# Mutating a nanobody against a phage gp6-like head-tail connector protein

The target, a phage gp6-like head-tail connector protein: MEETKQFHPLLAVFKERMKIFHDAEDGNLSRMLTSSEKAILDLTGAFDLSDSRTEELVLERARYLYNDQVEFFFTNFQGELLELSLQNHPIGGKEC

The starting nanobody: QVQLQESGGGLVQAGGSLRLSCAASGNIFGIFAAGWYRQAPGKEREFVAGIFRGGPGFYADSVKGRFTISRDNAKNTVYLQMNSLKPEDTAVYYCAVVVPLDPSGTRRSAYWGQGTQVTVSS

Co-folded model of the target and the binder:
């Protein structure tokens, strides 16, 4: 049986951004991306990562997590997170 | 159906204070996130303050230290305390909320208020 490695789709992009040129941490990096995707989808209400703004937030949260700084991520990105949350569910009142 | 009721605007002298309220009613299960935005005549709408359910408020640089966003979860109401008001704070202020539509919080919707005028005289 061929074992399928299911790494996060953003792993290659993330490694390029972080300048990681080896594969030794791929499992750990993939878990950081998966954890970050869940957090961002929960906060923004997005269904997936098709919006590049949502994708960027996942990459940024994973970077903070990799650097052991994830406790500062929310403070630094809460404006973008709010804006996306409002835009993903524009129902009801008038847009001004 | 969700309704937002904004109140607390008006005319105030520079240096004064106002407290805006934004009460959400209807079939909702709390407030997940909220924000205050403002629009002065001839200008684009701008962010003033925001808050998510677990976190502290966050603010535009122009209002930090003077404005405080808060919420009362029992009343599904969001507040903006505006202190040390300046003429450049004159605008129509809009609340915006993201509310869960079921107890799980899976379904959410965003709503905007109709706006309340704040006028700060010199």
């Amino acid at each position: 049986m061929e074992e399928t490695k299911q790494f996060h789709p953003l792993l290659a992009v993330f490694k390029e951004r972080m300048k990681i040129f080896h594969d030794a941490e791929d499992g750990n990096l993939s878990r950081m991306l998966t954890s970050s995707e869940k957090a961002i989808l929960d906060l923004t209400g997005a269904f997936d990562l098709s919006d590049s703004r949502t994708e960027e937030l996942v990459l940024e949260r994973a970077r903070y997590l990799y650097n052991d700084q994830v406790e500062f991520f929310f403070t630094n990105f809460q404006g973008e997170l709010l804006e996306l949350s409002l835009q993903n569910h524009p129902i009801g009142g008038k847009e001004c | 159906q969700v309704q937002l009721q904004e109140s607390g605007g008006g005319l105030v002298q520079a240096g004064g204070s106002l407290r805006l309220s934004c009460a959400a009613s209807g079939n909702i299960f709390g407030i997940f996130a909220a924000g205050w935005y403002r629009q002065a005549p001839g200008k684009e709408r701008e962010f003033v303050a925001g808050i998510f359910r677990g976190g502290p408020g966050f603010y535009a640089d122009s209002v930090k230290g003077r404005f405080t966003i808060s919420r009362d979860n029992a009343k599904n109401t969001v507040y903006l305390q505006m202190n040390s008001l300046k003429p450049e704070d004159t605008a129509v202020y809009y609340c915006a909320v993201v509310v869960p539509l079921d107890p799980s919080g899976t379904r959410r919707s965003a709503y905007w208020g109709q706006g309340t005028q704040v006028t700060v005289s010199s």

The site centred on a helical stretch of the target that included Phe74, Gln78, Leu81, Leu82, Ser85 and Leu86. It extended to Asp42 and Leu43 on another helical segment, and to a loop containing His89.

In the starting nanobody, Phe52 and Phe58 of CDR2 lay against target Leu82 and its neighbours, while Phe32 of CDR1 met target Leu43. Framework residues Tyr37 and Trp112 joined Ala96, Val98 and Ala110 of CDR3 around target Leu86, and CDR3 also hydrogen-bonded to the target's loop.

All mutations were in the nanobody, and numbering is sequential along each chain rather than by an antibody scheme. However plausible, the structures and binding effects described here are predictions, not measurements.

## Asparagine in place of Phe32

Asparagine in place of Phe32 left predicted affinity about the same. The phenyl ring had rested against target Leu43, whereas the small, polar asparagine found no lasting partner. Elsewhere, nanobody Trp112 gained contact with target Cys96. The ring appeared dispensable, and the starting design remained the baseline, the best design so far.

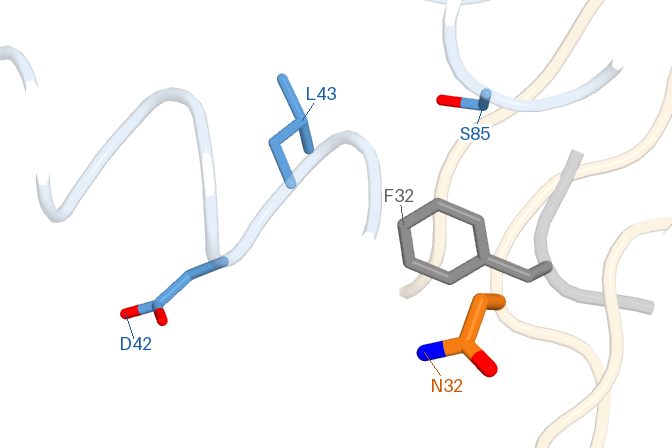
Asparagine (orange) in place of Phe32 (gray), with target Asp42, Leu43 and Ser85 (blue). These views use one predicted model apiece and draw its polar contacts as dashes; the discussion ignores those that don't recur across predictions.

## Threonine in place of Tyr111

With threonine in place of Tyr111, predicted binding was essentially unchanged. This CDR3 tyrosine had leaned on target Ile91, and the shorter threonine made no consistent contact, suggesting that the interaction contributed little. The baseline kept tyrosine.

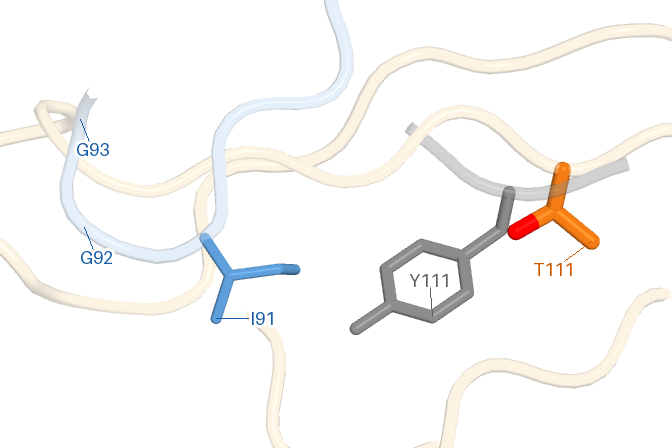
Threonine in place of Tyr111, with target Ile91, Gly92 and Gly93.

## Tyrosine in place of Arg108

Tyrosine in place of Arg108 gave a poorer predicted binder. This CDR3 arginine had hydrogen-bonded to the backbone of target Asp42 and, through its own backbone, to target His89. Tyrosine lay against His89 but made neither bond. Although nanobody Phe52 gained contact with target Gln78, the new packing apparently did not compensate.

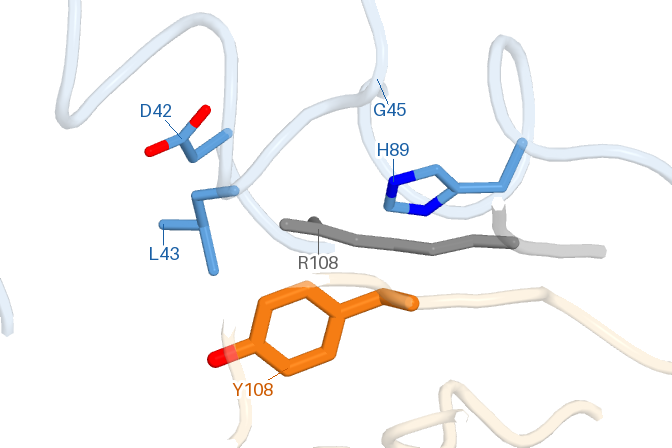
Tyrosine in place of Arg108, with target Asp42, Leu43, Gly45 and His89.

## Isoleucine in place of Ala110

Isoleucine in place of Ala110 caused a large predicted loss. Alanine had fitted against target Leu86 and His89, sharing a backbone-to-backbone hydrogen bond with the latter. The mutant could not be placed reliably on the target. Where two backbones approach so closely, there may be no room for a branched side chain.

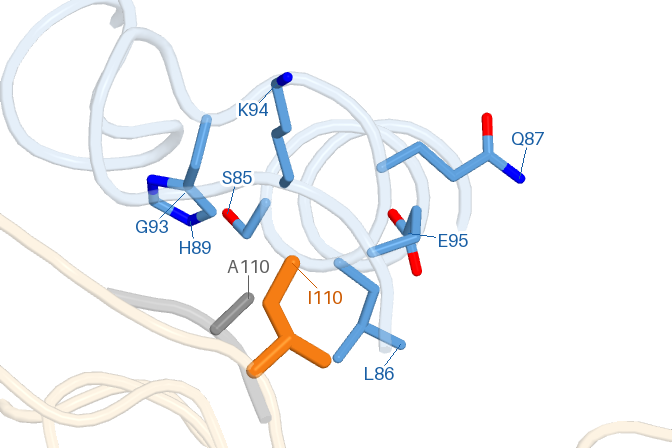
Isoleucine in place of Ala110, with target residues including Ser85, Leu86 and His89.

## Arginine in place of Gly55

With arginine in place of Gly55, predicted affinity was higher. Glycine at this CDR2 position had made no stable contact, while arginine reached target Phe74. Its long chain and flat, charged tip suit an aromatic neighbour, which may explain the gain. This mutant became the baseline.

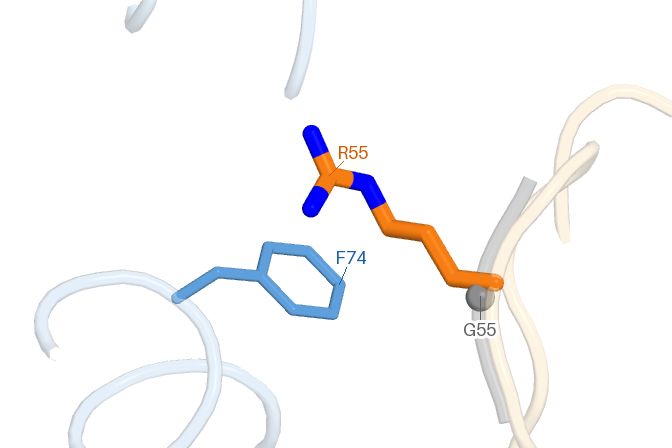
Arginine in place of Gly55, with target Phe74.

## Glycine in place of Phe52

Glycine in place of Phe52 made a far poorer predicted binder. The ring had covered a hydrophobic patch formed by target Leu43, Phe74, Leu81 and Leu82. Without it, no dependable arrangement of the complex emerged, as would be expected if a central anchor had been removed.

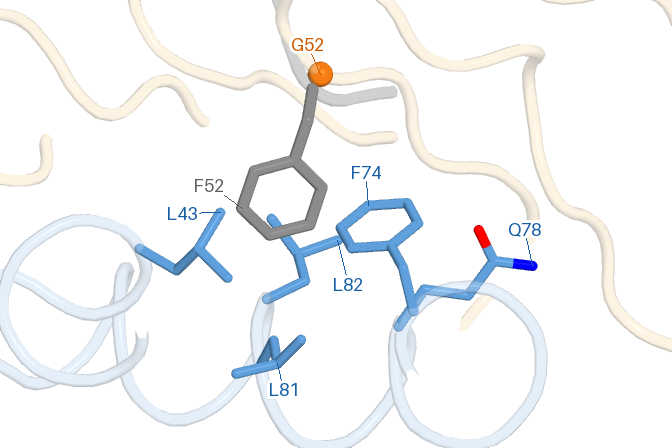
Glycine in place of Phe52, overlaid on the baseline pose, with target Leu43, Phe74, Gln78, Leu81 and Leu82.

## Tyrosine in place of Phe32

Tyrosine in place of Phe32 brought neither a predicted gain nor a loss. Where phenylalanine had sat against target Leu43, tyrosine only grazed that residue and target Asp42 and Ser85. Loosening this contact again seemed to cost little, and the baseline stood.

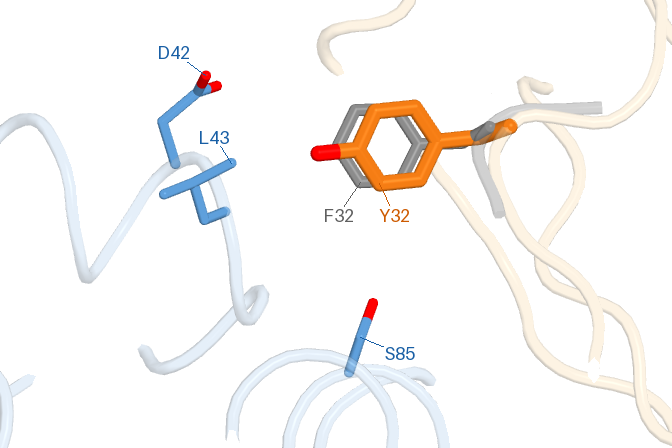
Tyrosine in place of Phe32, with target Asp42, Leu43 and Ser85.

## Tryptophan in place of Phe52

Tryptophan in place of Phe52 produced a predicted gain. It preserved the contacts with target Leu43, Phe74, Leu81 and Leu82 and added a hydrogen bond to the backbone of target Gln78. An indole offers both a broad nonpolar face and an NH donor, a plausible match for a hydrophobic patch beside a backbone carbonyl.

Changes in CDR3 may also have helped: Val98 and Arg108 now nestled against target His89, and Ser109 hydrogen-bonded to the backbone of target Pro90. The new baseline carried both Trp52 and Arg55.

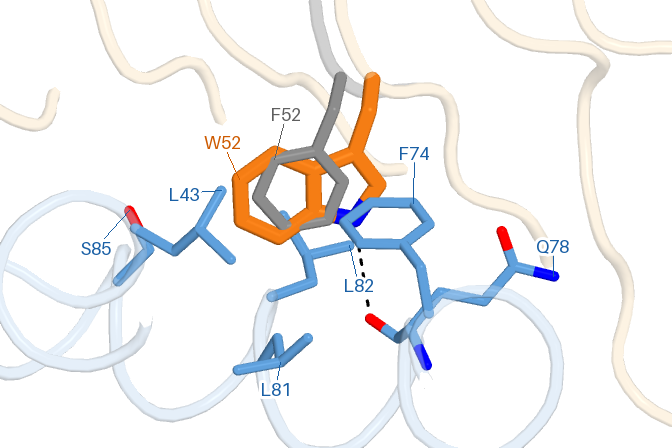
Tryptophan in place of Phe52, with target Leu43, Phe74, Gln78, Leu81, Leu82 and Ser85.

## Phenylalanine in place of Gly50

With phenylalanine in place of Gly50, predicted affinity was far lower. This CDR2 glycine had only brushed target Leu82, and the mutant yielded no trustworthy model of the complex. A large ring may have crowded the interface, since a light contact need not mean there is space to fill.

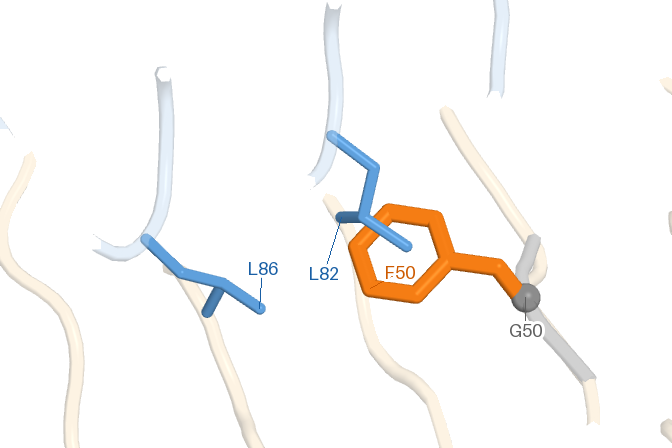
Phenylalanine in place of Gly50, overlaid on the baseline pose, with target Leu82 and Leu86.

## Tyrosine in place of Phe58

Tyrosine in place of Phe58 led to a large predicted loss. Phenylalanine had lain across target Gln78, Gly79 and Leu82. Tyrosine still met Gln78 and Gly79 and hydrogen-bonded to the Gln78 backbone, but it lost Leu82. The CDR3 contacts that had arrived with Trp52 also disappeared. Accommodating the hydroxyl may have shifted the nanobody, costing more than the new bond returned.

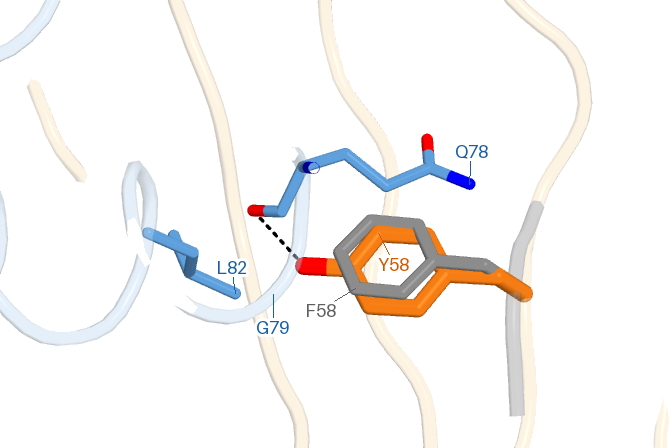
Tyrosine in place of Phe58, with target Gln78, Gly79 and Leu82.

## Leucine in place of Arg108

Leucine in place of Arg108 lowered predicted affinity. It maintained contact with target His89, but its hydrocarbon side chain could not donate a hydrogen bond to the backbone of target Asp42. As with tyrosine here, the missing bond was a likely cause.

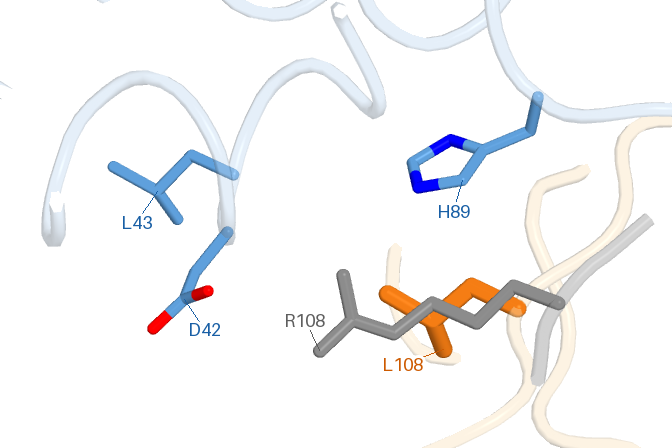
Leucine in place of Arg108, with target Asp42, Leu43 and His89.

## Arginine in place of Phe32

The mutant with arginine in place of Phe32 was about level with the baseline in predicted affinity. It traded contact with target Leu43 for a salt bridge to target Asp42 and a hydrogen bond to that residue's backbone. Charged groups must shed water to pair, which may have offset any benefit. The mutation was not kept.

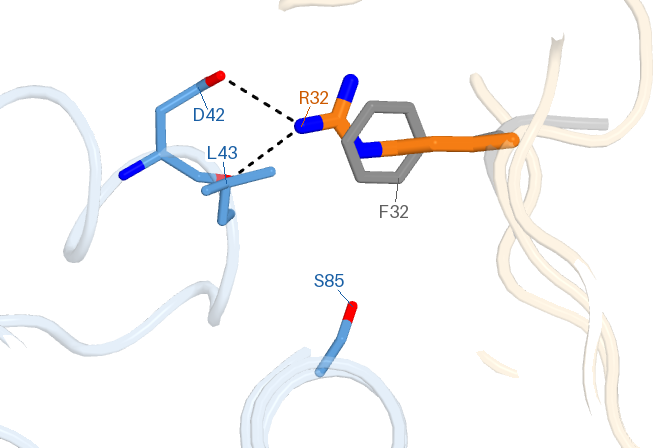
Arginine in place of Phe32, with target Asp42, Leu43 and Ser85.

## Isoleucine in place of Val97

Isoleucine in place of Val97 resulted in a predicted loss. Either residue at this CDR3 position made only glancing contact with target Leu86, so direct contacts did not explain the result. Neighbouring Val98 lost touch with target His89, hinting at an indirect effect on the shape of CDR3.

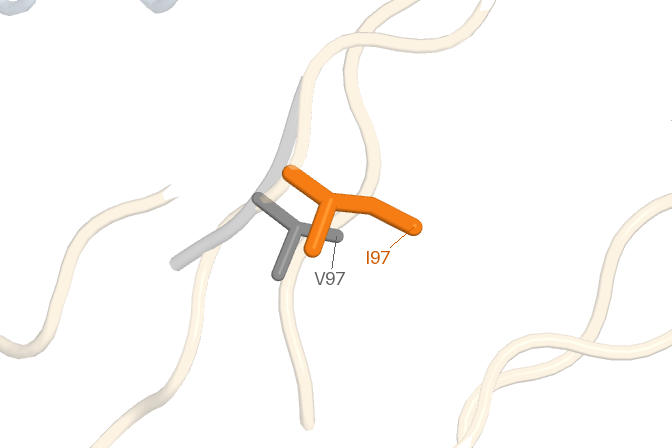
Isoleucine in place of Val97, with no target residue near enough to be drawn.

## Aspartate in place of Gly50

Aspartate in place of Gly50 gave a much poorer predicted binder. Glycine had skimmed target Leu82, while the mutant's position on the target was uncertain. A carboxylate is ill suited to a leucine neighbour, but the earlier phenylalanine result suggested that added bulk was a problem too.

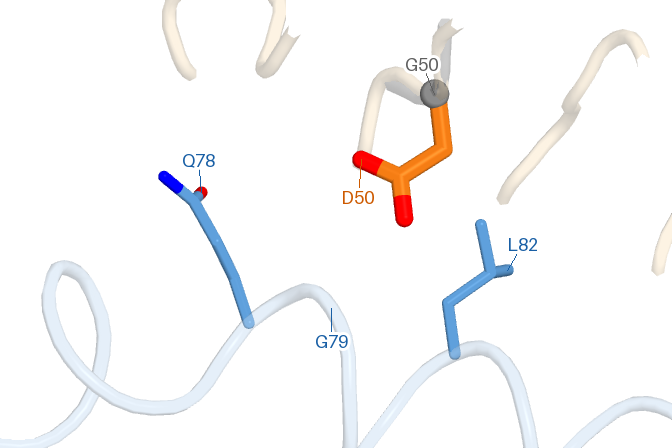
Aspartate in place of Gly50, overlaid on the baseline pose, with target Gln78, Gly79 and Leu82.

## Serine in place of Arg108

With serine in place of Arg108, predicted affinity was much lower. Serine lost the hydrogen bond to the backbone of target Asp42 and scarcely reached target His89. Tyrosine and leucine had at least stayed against that histidine, which may be why their predicted losses were smaller.

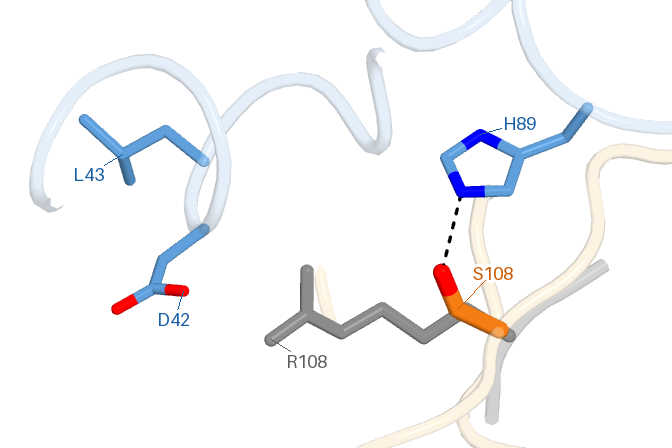
Serine in place of Arg108, with target Asp42, Leu43 and His89.

## Serine in place of Gly50

Serine in place of Gly50 brought a large predicted loss. It pressed closer to target Leu82 than glycine had and hydrogen-bonded to target Gln78. Nanobody Phe47, Trp52 and Tyr111 gained contacts with target Gly79, Gln78 and Gly93, respectively, but nanobody Phe58 lost target Leu82. Despite the added contacts, even a small side chain here may have disturbed the seating of that ring.

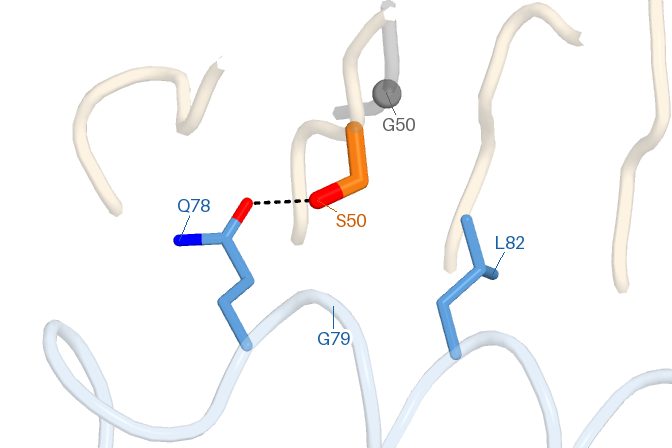
Serine in place of Gly50, with target Gln78, Gly79 and Leu82.

## Isoleucine in place of Arg55

Isoleucine in place of Arg55 made a poorer predicted binder. It still met target Phe74, as arginine had, but nanobody Trp52 lost its hydrogen bond to the backbone of target Gln78. Touching Phe74 was apparently not enough, and the branched side chain may have altered how CDR2 sat.

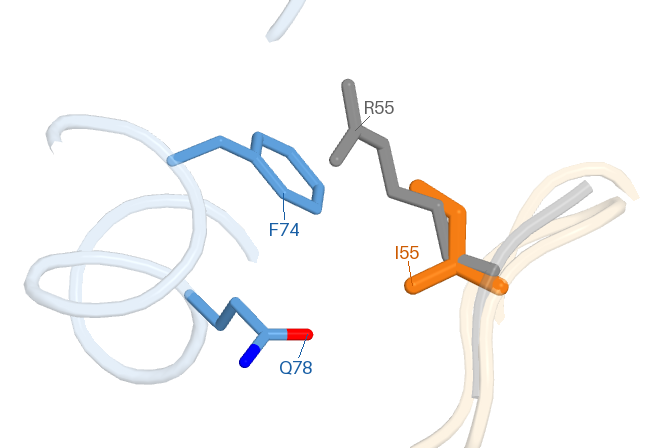
Isoleucine in place of Arg55, with target Phe74 and Gln78.

## The final design and what the target wants

The best design carried tryptophan in place of Phe52 and arginine in place of Gly55. It was a far better predicted binder than the start, although confidence in its modelled interface was only moderate.

Its sequence: QVQLQESGGGLVQAGGSLRLSCAASGNIFGIFAAGWYRQAPGKEREFVAGIWRGRPGFYADSVKGRFTISRDNAKNTVYLQMNSLKPEDTAVYYCAVVVPLDPSGTRRSAYWGQGTQVTVSS

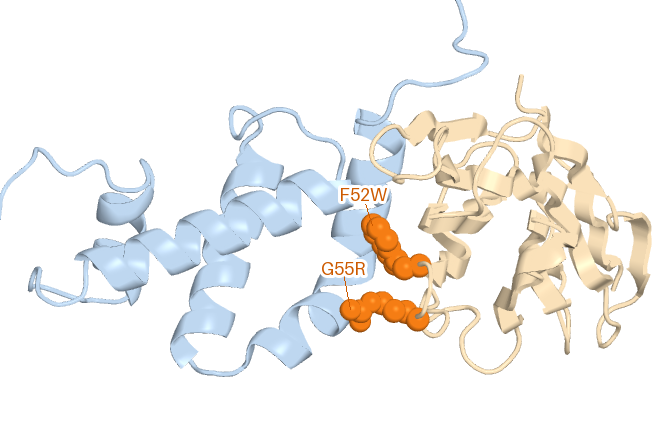
The final complex, with the target pale blue, the nanobody pale orange, and the side chains of nanobody Trp52 and Arg55 as orange spheres.

The predictions favor a hydrophobic core supported by hydrogen bonds to the target's backbone. Nanobody position 52 needs a large aromatic against target Leu43, Phe74, Leu81 and Leu82, preferably tryptophan, which can also bond to target Gln78. Phenylalanine is favored over tyrosine at 58, against target Leu82. Arginine is preferred both at 55, beside target Phe74, and at 108, where it spans target Asp42 and His89. Nanobody Tyr37, Ala96, Val98 and Trp112 surround target Leu86, though none was varied.

The predictions argue against adding a side chain at Gly50, enlarging Ala110 or Val97 to isoleucine, or gaining a hydrogen bond at the expense of the ring contact between position 58 and target Leu82. Positions 32 and 111 appear more forgiving, but no mutation tried there offered a predicted gain.